# Mutating an antibody against an Aureimonas plasmid maintenance system killer

The target is the plasmid maintenance system killer protein from an unclassified Aureimonas.

Target sequence: MDIASIRHKALQDFAQTGRSKGLPGNLVGRLRNMLAYLNAIVTTEELKLPPNFGAHQLGGDRAGIWSLTLTKNWRMTFCINEALEIEDLDLEDYH

Starting antibody Fv, with its heavy (HC) and light (LC) chains each numbered sequentially: VH: EVQLVQSGAEVKKPGSSVKVSCKASGYTFTNYFINWVRQAPGQGLEWMGEILPNLGLKFYAQKFQGRVTITADKSTSTAYMELSSLRSEDTAVYYCARDLNIASDARALDYWGQGTTVTVSS VL: DIQMTQSPSSLSASVGDRVTITCRISENVDNAFAWYQQKPGKAPKLLIYAADNLEDGVPSRFSGSGSGTDFTLTISSLQPEDFATYYCQHNDDTRLTFGQGTKLEIK

Predicted starting complex, target first:
């Protein structure tokens, strides 16, 4: 899926340049793999294929937002629009 | 079938640059990392860096940071590695190789180019 | 930094022998590990990925085992075409790291 927008500035720089400044160092390898996977898939159903990603949609005030597990305390979150593009890609601390 | 075809052998002088090409076919070029690995005569394998062509996401080994530039041209399905400020110790065979499409954290280079010999001599 | 030791650096064996090559890593890399074969003048060839998965087209006499810090490549019955140099590889963060190699000579 095309990544149309990235909210997290350090993640945006990482996706464009590979520079990891401003990212937790222990996330860098996992971020590489998740970004590559998100780029390679063509359907929303494919988000759930890697069991270690913990892919699910949030509820309540955040209904429809996708969440992928980076670590115990960190998530990658995003929306998918009607054109099947990833929007508002972000990193969240879930402590 | 998956193929990676590299540009021909090069002879360079110290202080110059070399740009090696790697043309991919038989798969969706933009969806796999292309890695560059070199091997000096009689030596082991040394990872230099990689690129994901669709995002332009690239990583370099610390040893080559500042001297290596890895690029990709999506329209021709071709990756490039340029090494600047060449020294005699840069004499090696340079390989491009495809990384596995990643649903897992384990990596492996499943398809390799034939190699490009770069000789740096005065 | 993660350190990796491939051993032995060289060995000689006879056709039909069982051969083992080992890599030890200073930190746990789970199954982020692969094995390659390289014949003189040729590109490396992937044998084993994710520690113990045999790559398509690789003979079943090759196997990989181990997890975490200790990894082994085994050739159950050595053949003349197995004369080559073998490399282990792990990944950590965004880096790939190769072992120094094991040169296998057949007598």
């Amino acid at each position: 899926m095309d990544i149309a927008s990235i909210r997290h500035k350090a993640l945006q720089d990482f996706a464009q340049t590979g520079r990891s400044k401003g990212l937790p160092g222990n996330l860098v390898g996992r971020l590489r793999n998740m970004l590559a996977y998100l780029n390679a898939i063509v359907t929303t159903e494919e988000l759930k294929l890697p069991p270690n990603f913990g892919a699910h949609q949030l509820g309540g005030d955040r209904a429809g937002i996708w969440s992928l597990t980076l670590t115990k305390n960190w998530r990658m979150t995003f929306c998918i629009n009607e054109a099947l593009e990833i929007e508002d890609l972000d990193l969240e601390d879930y402590h | 079938e998956v193929q990676l075809v590299q540009s021909g052998a090069e002879v360079k002088k110290p202080g110059s640059s070399v740009k090696v090409s790697c043309k991919a076919s038989g798969y969706t070029f933009t969806n796999y990392f292309i890695n560059w690995v070199r091997q000096a005569p009689g030596q082991g394998l040394e990872w230099m860096g990689e690129i994901l062509p669709n995002l332009g996401l690239k990583f370099y080994a610390q040893k080559f940071q500042g001297r290596v530039t890895i690029t990709a041209d999506k329209s021709t399905s071709t990756a490039y590695m340029e090494l600047s400020s060449l020294r005699s110790e840069d004499t090696a065979v340079y390989y491009c190789a495809r990384d596995l499409n990643i649903a897992s954290d384990a990596r492996a280079l499943d398809y390799w180019g034939q190699g490009t010999t770069v000789t740096v001599s005065s | 930094d993660i350190q990796m030791t491939q051993s032995p650096s060289s060995l000689s064996a006879s056709v039909g022998d069982r051969v083992t090559i080992t890599c030890r890593i200073s930190e746990n890399v789970d199954n982020a590990f692969a094995w390659y074969q390289q014949k003189p003048g040729k590109a490396p060839k992937l044998l084993i990925y994710a520690a113990d998965n045999l790559e398509d087209g690789v003979p079943s006499r090759f196997s990989g085992s181990g997890s975490g810090t200790d990894f082994t490549l085994t050739i159950s019955s050595l053949q003349p075409e197995d004369f080559a140099t073998y490399y282990c590889q792990h990944n950590d963060d965004t880096r790939l790291t190769f072992g120094q190699g094991t040169k296998l000579e057949i007598k």

Every structure and every effect on binding described here comes from computation, with no measurement behind it.

## 1. HC F33Q

HC Phe33, in CDR-H1, rests against the target's Arg32 and Ala36. Would F33Q be a gain or a loss for binding?

Neither, by prediction, so the starting design remains our template. Glutamine keeps both contacts, and new ones appear elsewhere, including HC Ala103 against target Tyr37. An aromatic ring seems dispensable here.

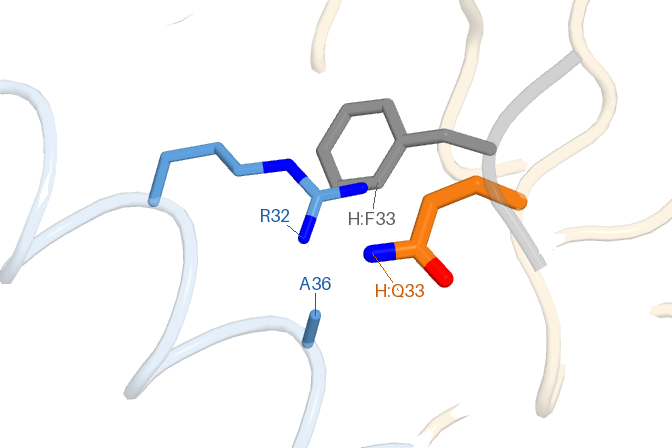
HC F33Q, with the old side chain gray, the new one orange, and target Arg32 and Ala36 blue. Each close-up shows one of several predicted models, with close polar atoms joined by dashes; the text follows the consensus of the predictions, so the two can differ.

## 2. HC N31L

HC Asn31 lies against target Ala40. Does N31L help or harm binding?

Neither, really: predicted binding is about the same, and the template stays. Leucine also meets Ala40, and HC Ala103 again reaches target Tyr37. This spot apparently accepts polar and nonpolar side chains of similar size.

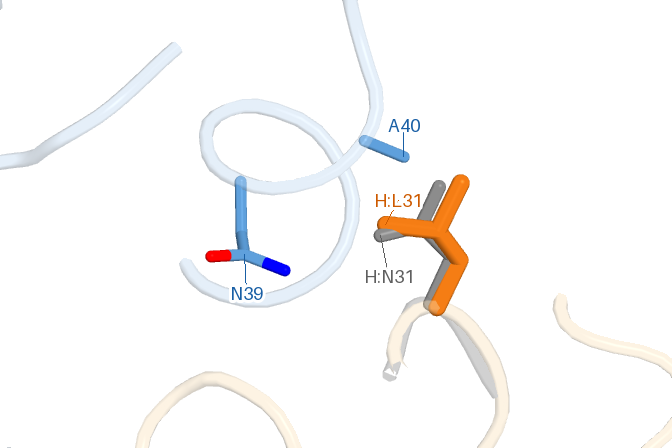
HC N31L beside target Asn39 and Ala40.

## 3. HC F33G

Suppose F33G removes the HC side chain that touches target Arg32 and Ala36. Does the antibody become less sticky?

Yes, it is predicted to, and we keep the template. Glycine makes no lasting contact, and HC Phe59 loses target Gly18, although HC Leu52 picks up Arg32. Since glutamine is tolerated, the position probably needs a side chain long enough to reach the target helix.

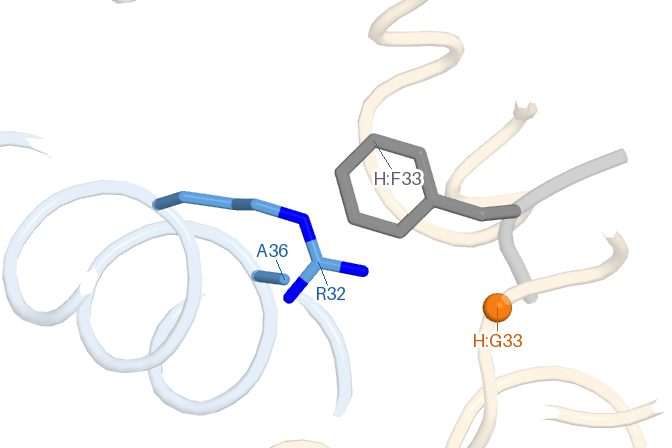
HC F33G beside target Arg32 and Ala36.

## 4. HC T30I

HC Thr30 only grazes target Asn39. Is T30I a gain or a loss?

Neither one, as computed, so the template is unchanged. Isoleucine finds no consistent partner on the target, which likely leaves its added hydrophobic surface unused.

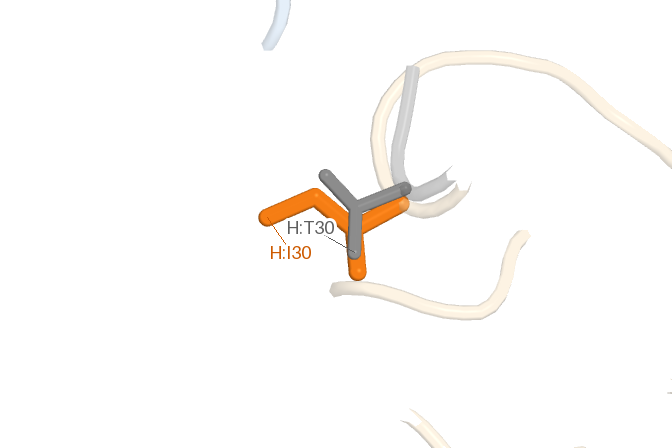
HC T30I, with no target residue near enough to draw.

## 5. HC L57E

HC Leu57, in CDR-H2, nestles against target Phe14 and Ala15. Does L57E help or harm?

It harms predicted binding severely and is dropped. The variant has no reliable modelled pose, so we cannot read its contacts. A plausible cause is the cost of stripping water from a carboxylate beside nonpolar residues.

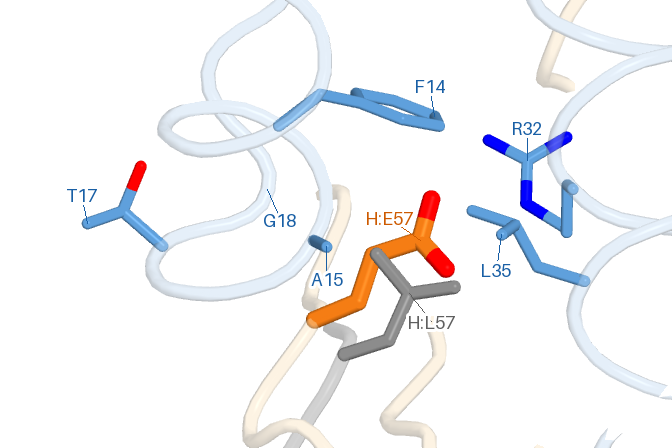
HC L57E with nearby target residues, including Phe14, Ala15, Arg32 and Leu35.

## 6. HC I102P

HC Ile102, in CDR-H3, just brushes target Asn33 and Tyr37. With I102P, does the antibody lose some grip?

No, it is predicted to grip better, and this variant becomes the template. Proline settles on target Ala36 and HC Ala103 meets Tyr37, while HC Phe33 leaves Ala36 and HC Asp105 loses its salt bridge to target Arg30. Proline's ring may shape the loop to fit the helix. The Tyr37 contact alone is a poor explanation, since it also appears in variants that bring no benefit.

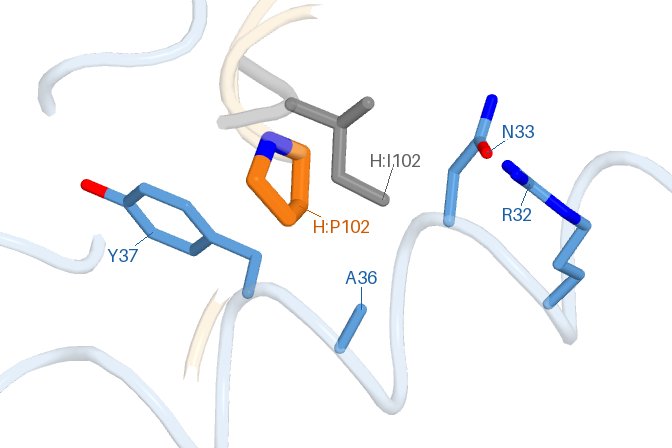
HC I102P beside target Arg32, Asn33, Ala36 and Tyr37.

## 7. HC A106P

HC Ala106, in the same loop, has no lasting contact with the target. Would A106P be a gain or a loss?

A predicted gain, so the template now carries both prolines. The new residue does not engage the target either, and contacts leave the result unexplained. Proline restricts backbone rotation, so it might hold the loop near its bound shape.

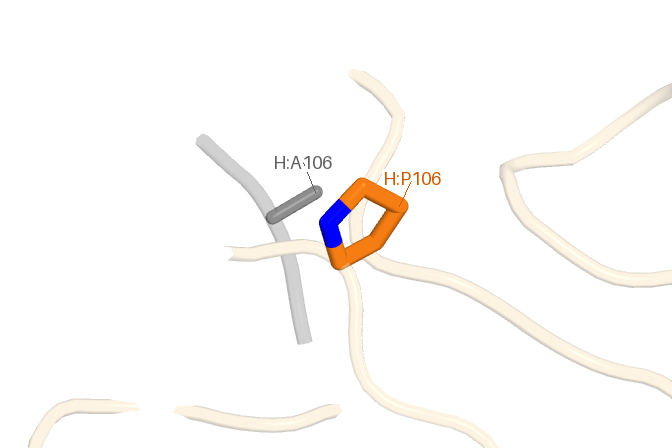
HC A106P, with no target residue close enough to show.

## 8. HC L52I

HC Leu52 sits on target Ala36. Does L52I, which simply moves a branch of the side chain, help or harm?

It does great harm to computed binding, and leucine stays. Isoleucine still touches Ala36, and HC Leu55 gains target Leu35, but HC Pro102 loses target Ala40, its partner in the current template. Branching nearer the backbone may disturb a close fit, though these small shifts hardly explain so large a loss.

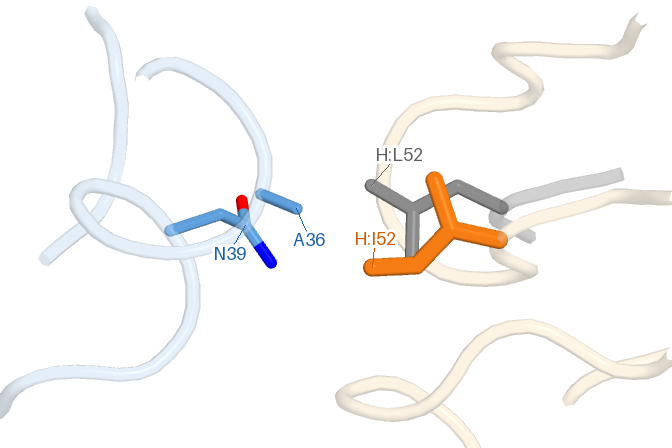
HC L52I beside target Ala36 and Asn39.

## 9. HC P102I

HC Pro102 leans on target Ala40. If P102I restores the original residue while HC Pro106 remains, is the antibody less sticky?

Yes, less sticky in the prediction, so the template keeps its proline. Isoleucine makes no stable contact, and a new one between LC Thr94 and target Val28 does not compensate. HC Pro102 thus appears useful with or without the second proline.

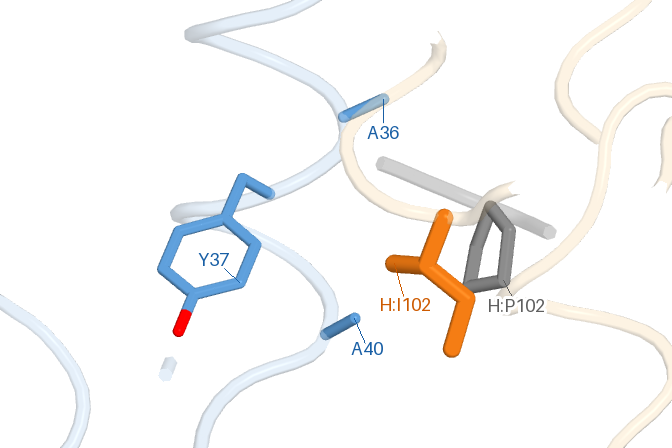
HC P102I beside target Ala36, Tyr37 and Ala40.

## 10. HC G56A

HC Gly56 skims target Ala15, Gln16 and Thr17. Is adding a methyl group through G56A a gain or a loss?

A large predicted loss, and we retain glycine. Alanine still brushes Ala15 and Gln16, but neighbouring HC Leu57 loses the contact with target Arg32 that it has in the template. The loop may need a backbone conformation that glycine adopts easily, or it may lack room for the methyl.

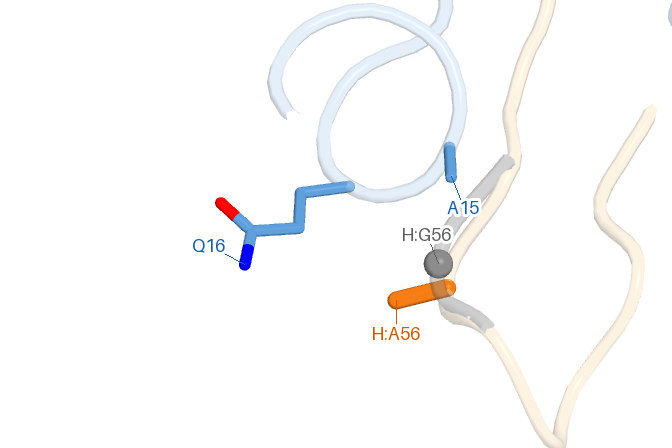
HC G56A beside target Ala15 and Gln16.

## 11. HC N54R

HC Asn54 touches target Asn39 and hydrogen-bonds to it. Does N54R help or harm?

It harms modelled binding badly and is set aside. Yet arginine keeps both interactions and adds a salt bridge to target Asp2, while HC Leu52 also reaches Asn39. The contacts do not account for the loss. Perhaps the compact asparagine supports the loop's shape.

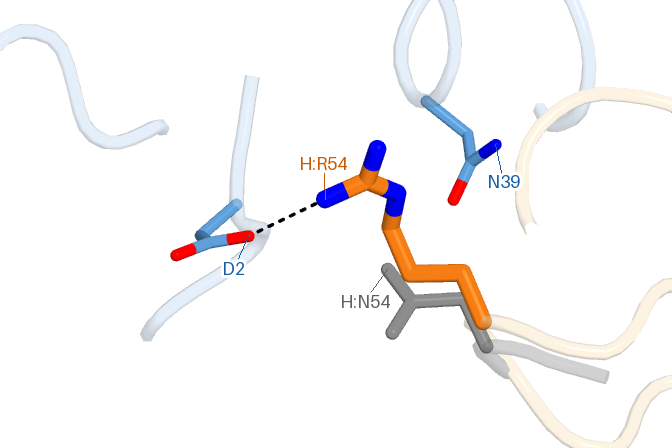
HC N54R beside target Asp2 and Asn39.

## 12. HC L57R

In the template, HC Leu57 lies against target Phe14, Ala15 and Arg32, and its backbone hydrogen-bonds to that of Ala15. Does L57R make the antibody less sticky?

Yes, far less by prediction, so the template stands. No trustworthy bound arrangement emerges. Arginine would bring charge into a largely nonpolar patch, near the target's own Arg32. Because glutamate also fares badly, burying a charge probably matters more than its sign.

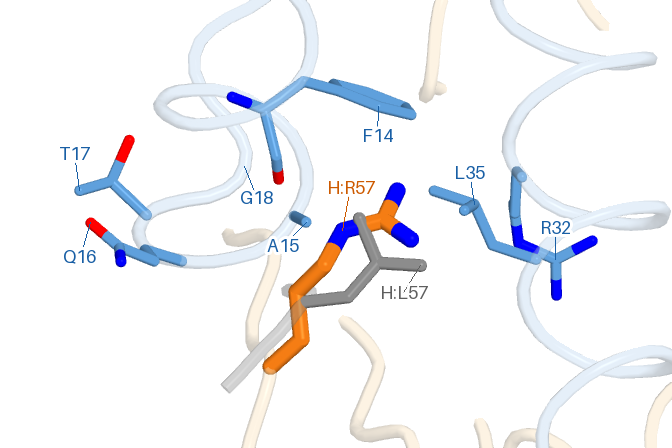
HC L57R with target Phe14 through Gly18, Arg32 and Leu35.

## 13. HC E50Q

HC Glu50 forms a salt bridge with target Arg32. Would E50Q be a gain or a loss?

A loss, as computed, and glutamate stays. Glutamine still hydrogen-bonds to Arg32, and LC Asp93 gains a contact with target Gly29, but the charge pairing is gone. The two side chains are so similar in shape that the negative charge is likely what counts.

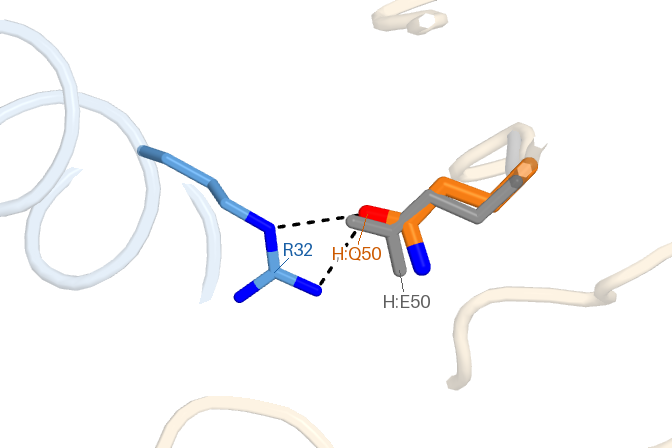
HC E50Q beside target Arg32.

## 14. HC R107Y

HC Arg107 presses against target Arg32, placing two positive charges close together. Does R107Y help or harm?

It sharply harms predicted binding and is not carried forward. Tyrosine touches Arg32 and adds a hydrogen bond to it, so the contacts offer no clear reason. Arginines can stack when nearby acids offset their charge, and HC Arg107 may belong to such a network with HC Glu50 and HC Asp99.

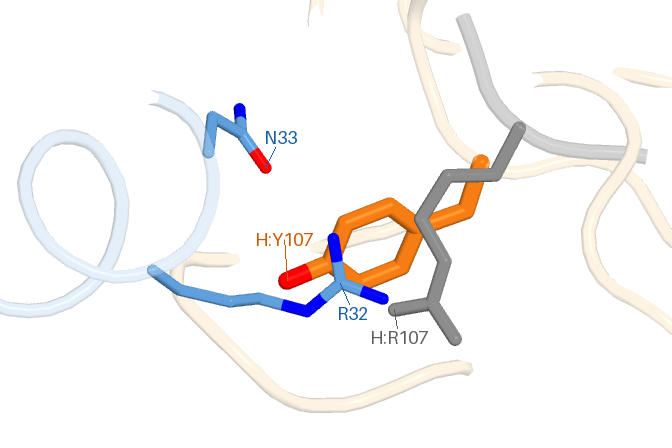
HC R107Y beside target Arg32 and Asn33.

## 15. HC L57M

Consider HC Leu57 again, set against target Phe14, Ala15 and Arg32. With L57M, does the antibody become less sticky?

No, it is predicted to be stickier, and this variant becomes the template. Methionine preserves those contacts and the backbone hydrogen bond to Ala15, and also reaches target Leu35. Its longer, flexible chain probably fills the patch better without introducing charge.

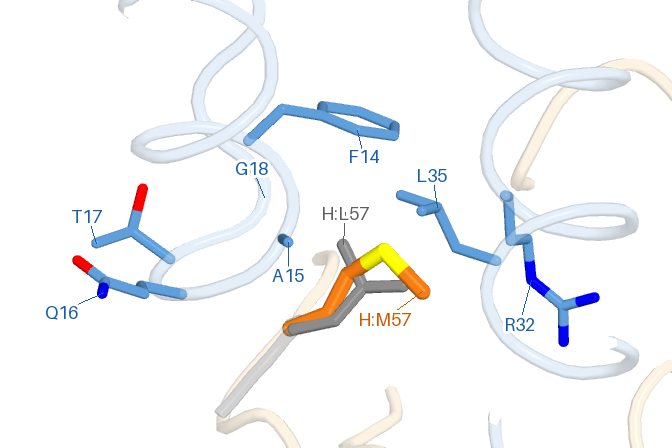
HC L57M with target Phe14 through Gly18, Arg32 and Leu35.

## 16. HC M57K

HC Met57 now touches target Phe14, Ala15, Arg32 and Leu35. Is M57K a gain or a loss?

A heavy predicted loss, so methionine stays. The variant cannot be placed on the target with confidence. Lysine is also long and flexible, which points to its charged tip as the likely problem, consistent with glutamate and arginine here.

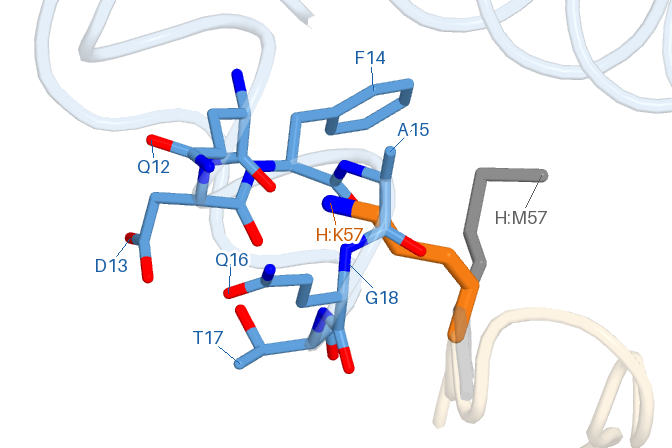
HC M57K laid onto the template's pose, with target Gln12 through Gly18.

## What does this target want from a binder?

The best design carries HC L57M, I102P and A106P. It is predicted to bind far better than the start, and its interface is modelled with confidence.

Final sequence: VH: EVQLVQSGAEVKKPGSSVKVSCKASGYTFTNYFINWVRQAPGQGLEWMGEILPNLGMKFYAQKFQGRVTITADKSTSTAYMELSSLRSEDTAVYYCARDLNPASDPRALDYWGQGTTVTVSS VL: DIQMTQSPSSLSASVGDRVTITCRISENVDNAFAWYQQKPGKAPKLLIYAADNLEDGVPSRFSGSGSGTDFTLTISSLQPEDFATYYCQHNDDTRLTFGQGTKLEIK

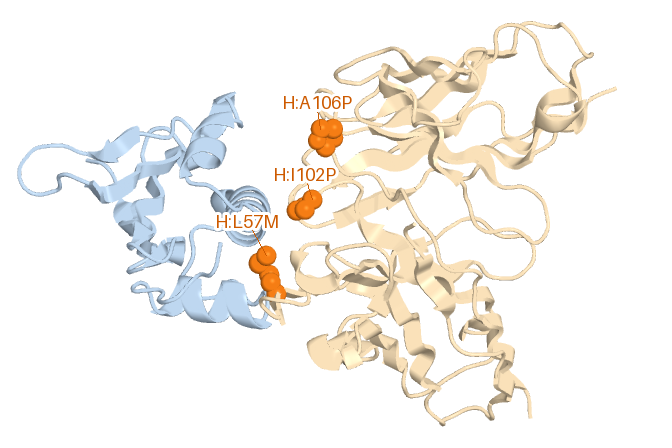
The final complex, with the target pale blue, the antibody pale orange, and side chains that differ from the start as orange spheres.

The predictions favor a binder that surrounds target Arg32. HC Glu50 and HC Asp99 supply salt bridges, while HC Phe33, HC Phe59, HC Arg107 and LC Thr94 close around it. HC position 50 does better with an acid than an amide, and position 33 accepts phenylalanine or glutamine but suffers with glycine.

Against target Phe14, Ala15 and Leu35, they favor a flexible hydrophobic residue at HC position 57, with methionine the best tried. In CDR-H3 they favor prolines at 102 and 106, possibly for loop shape. The hydrophobic mutations at HC positions 30 and 31 make little difference.

They argue against either charge at HC position 57, and for keeping HC Leu52 on target Ala36, HC Asn54 on target Asn39, and glycine at HC position 56. They also caution against judging one contact alone: both the added salt bridge of HC N54R and the removed like-charge pair of HC R107Y come with much weaker predicted binding.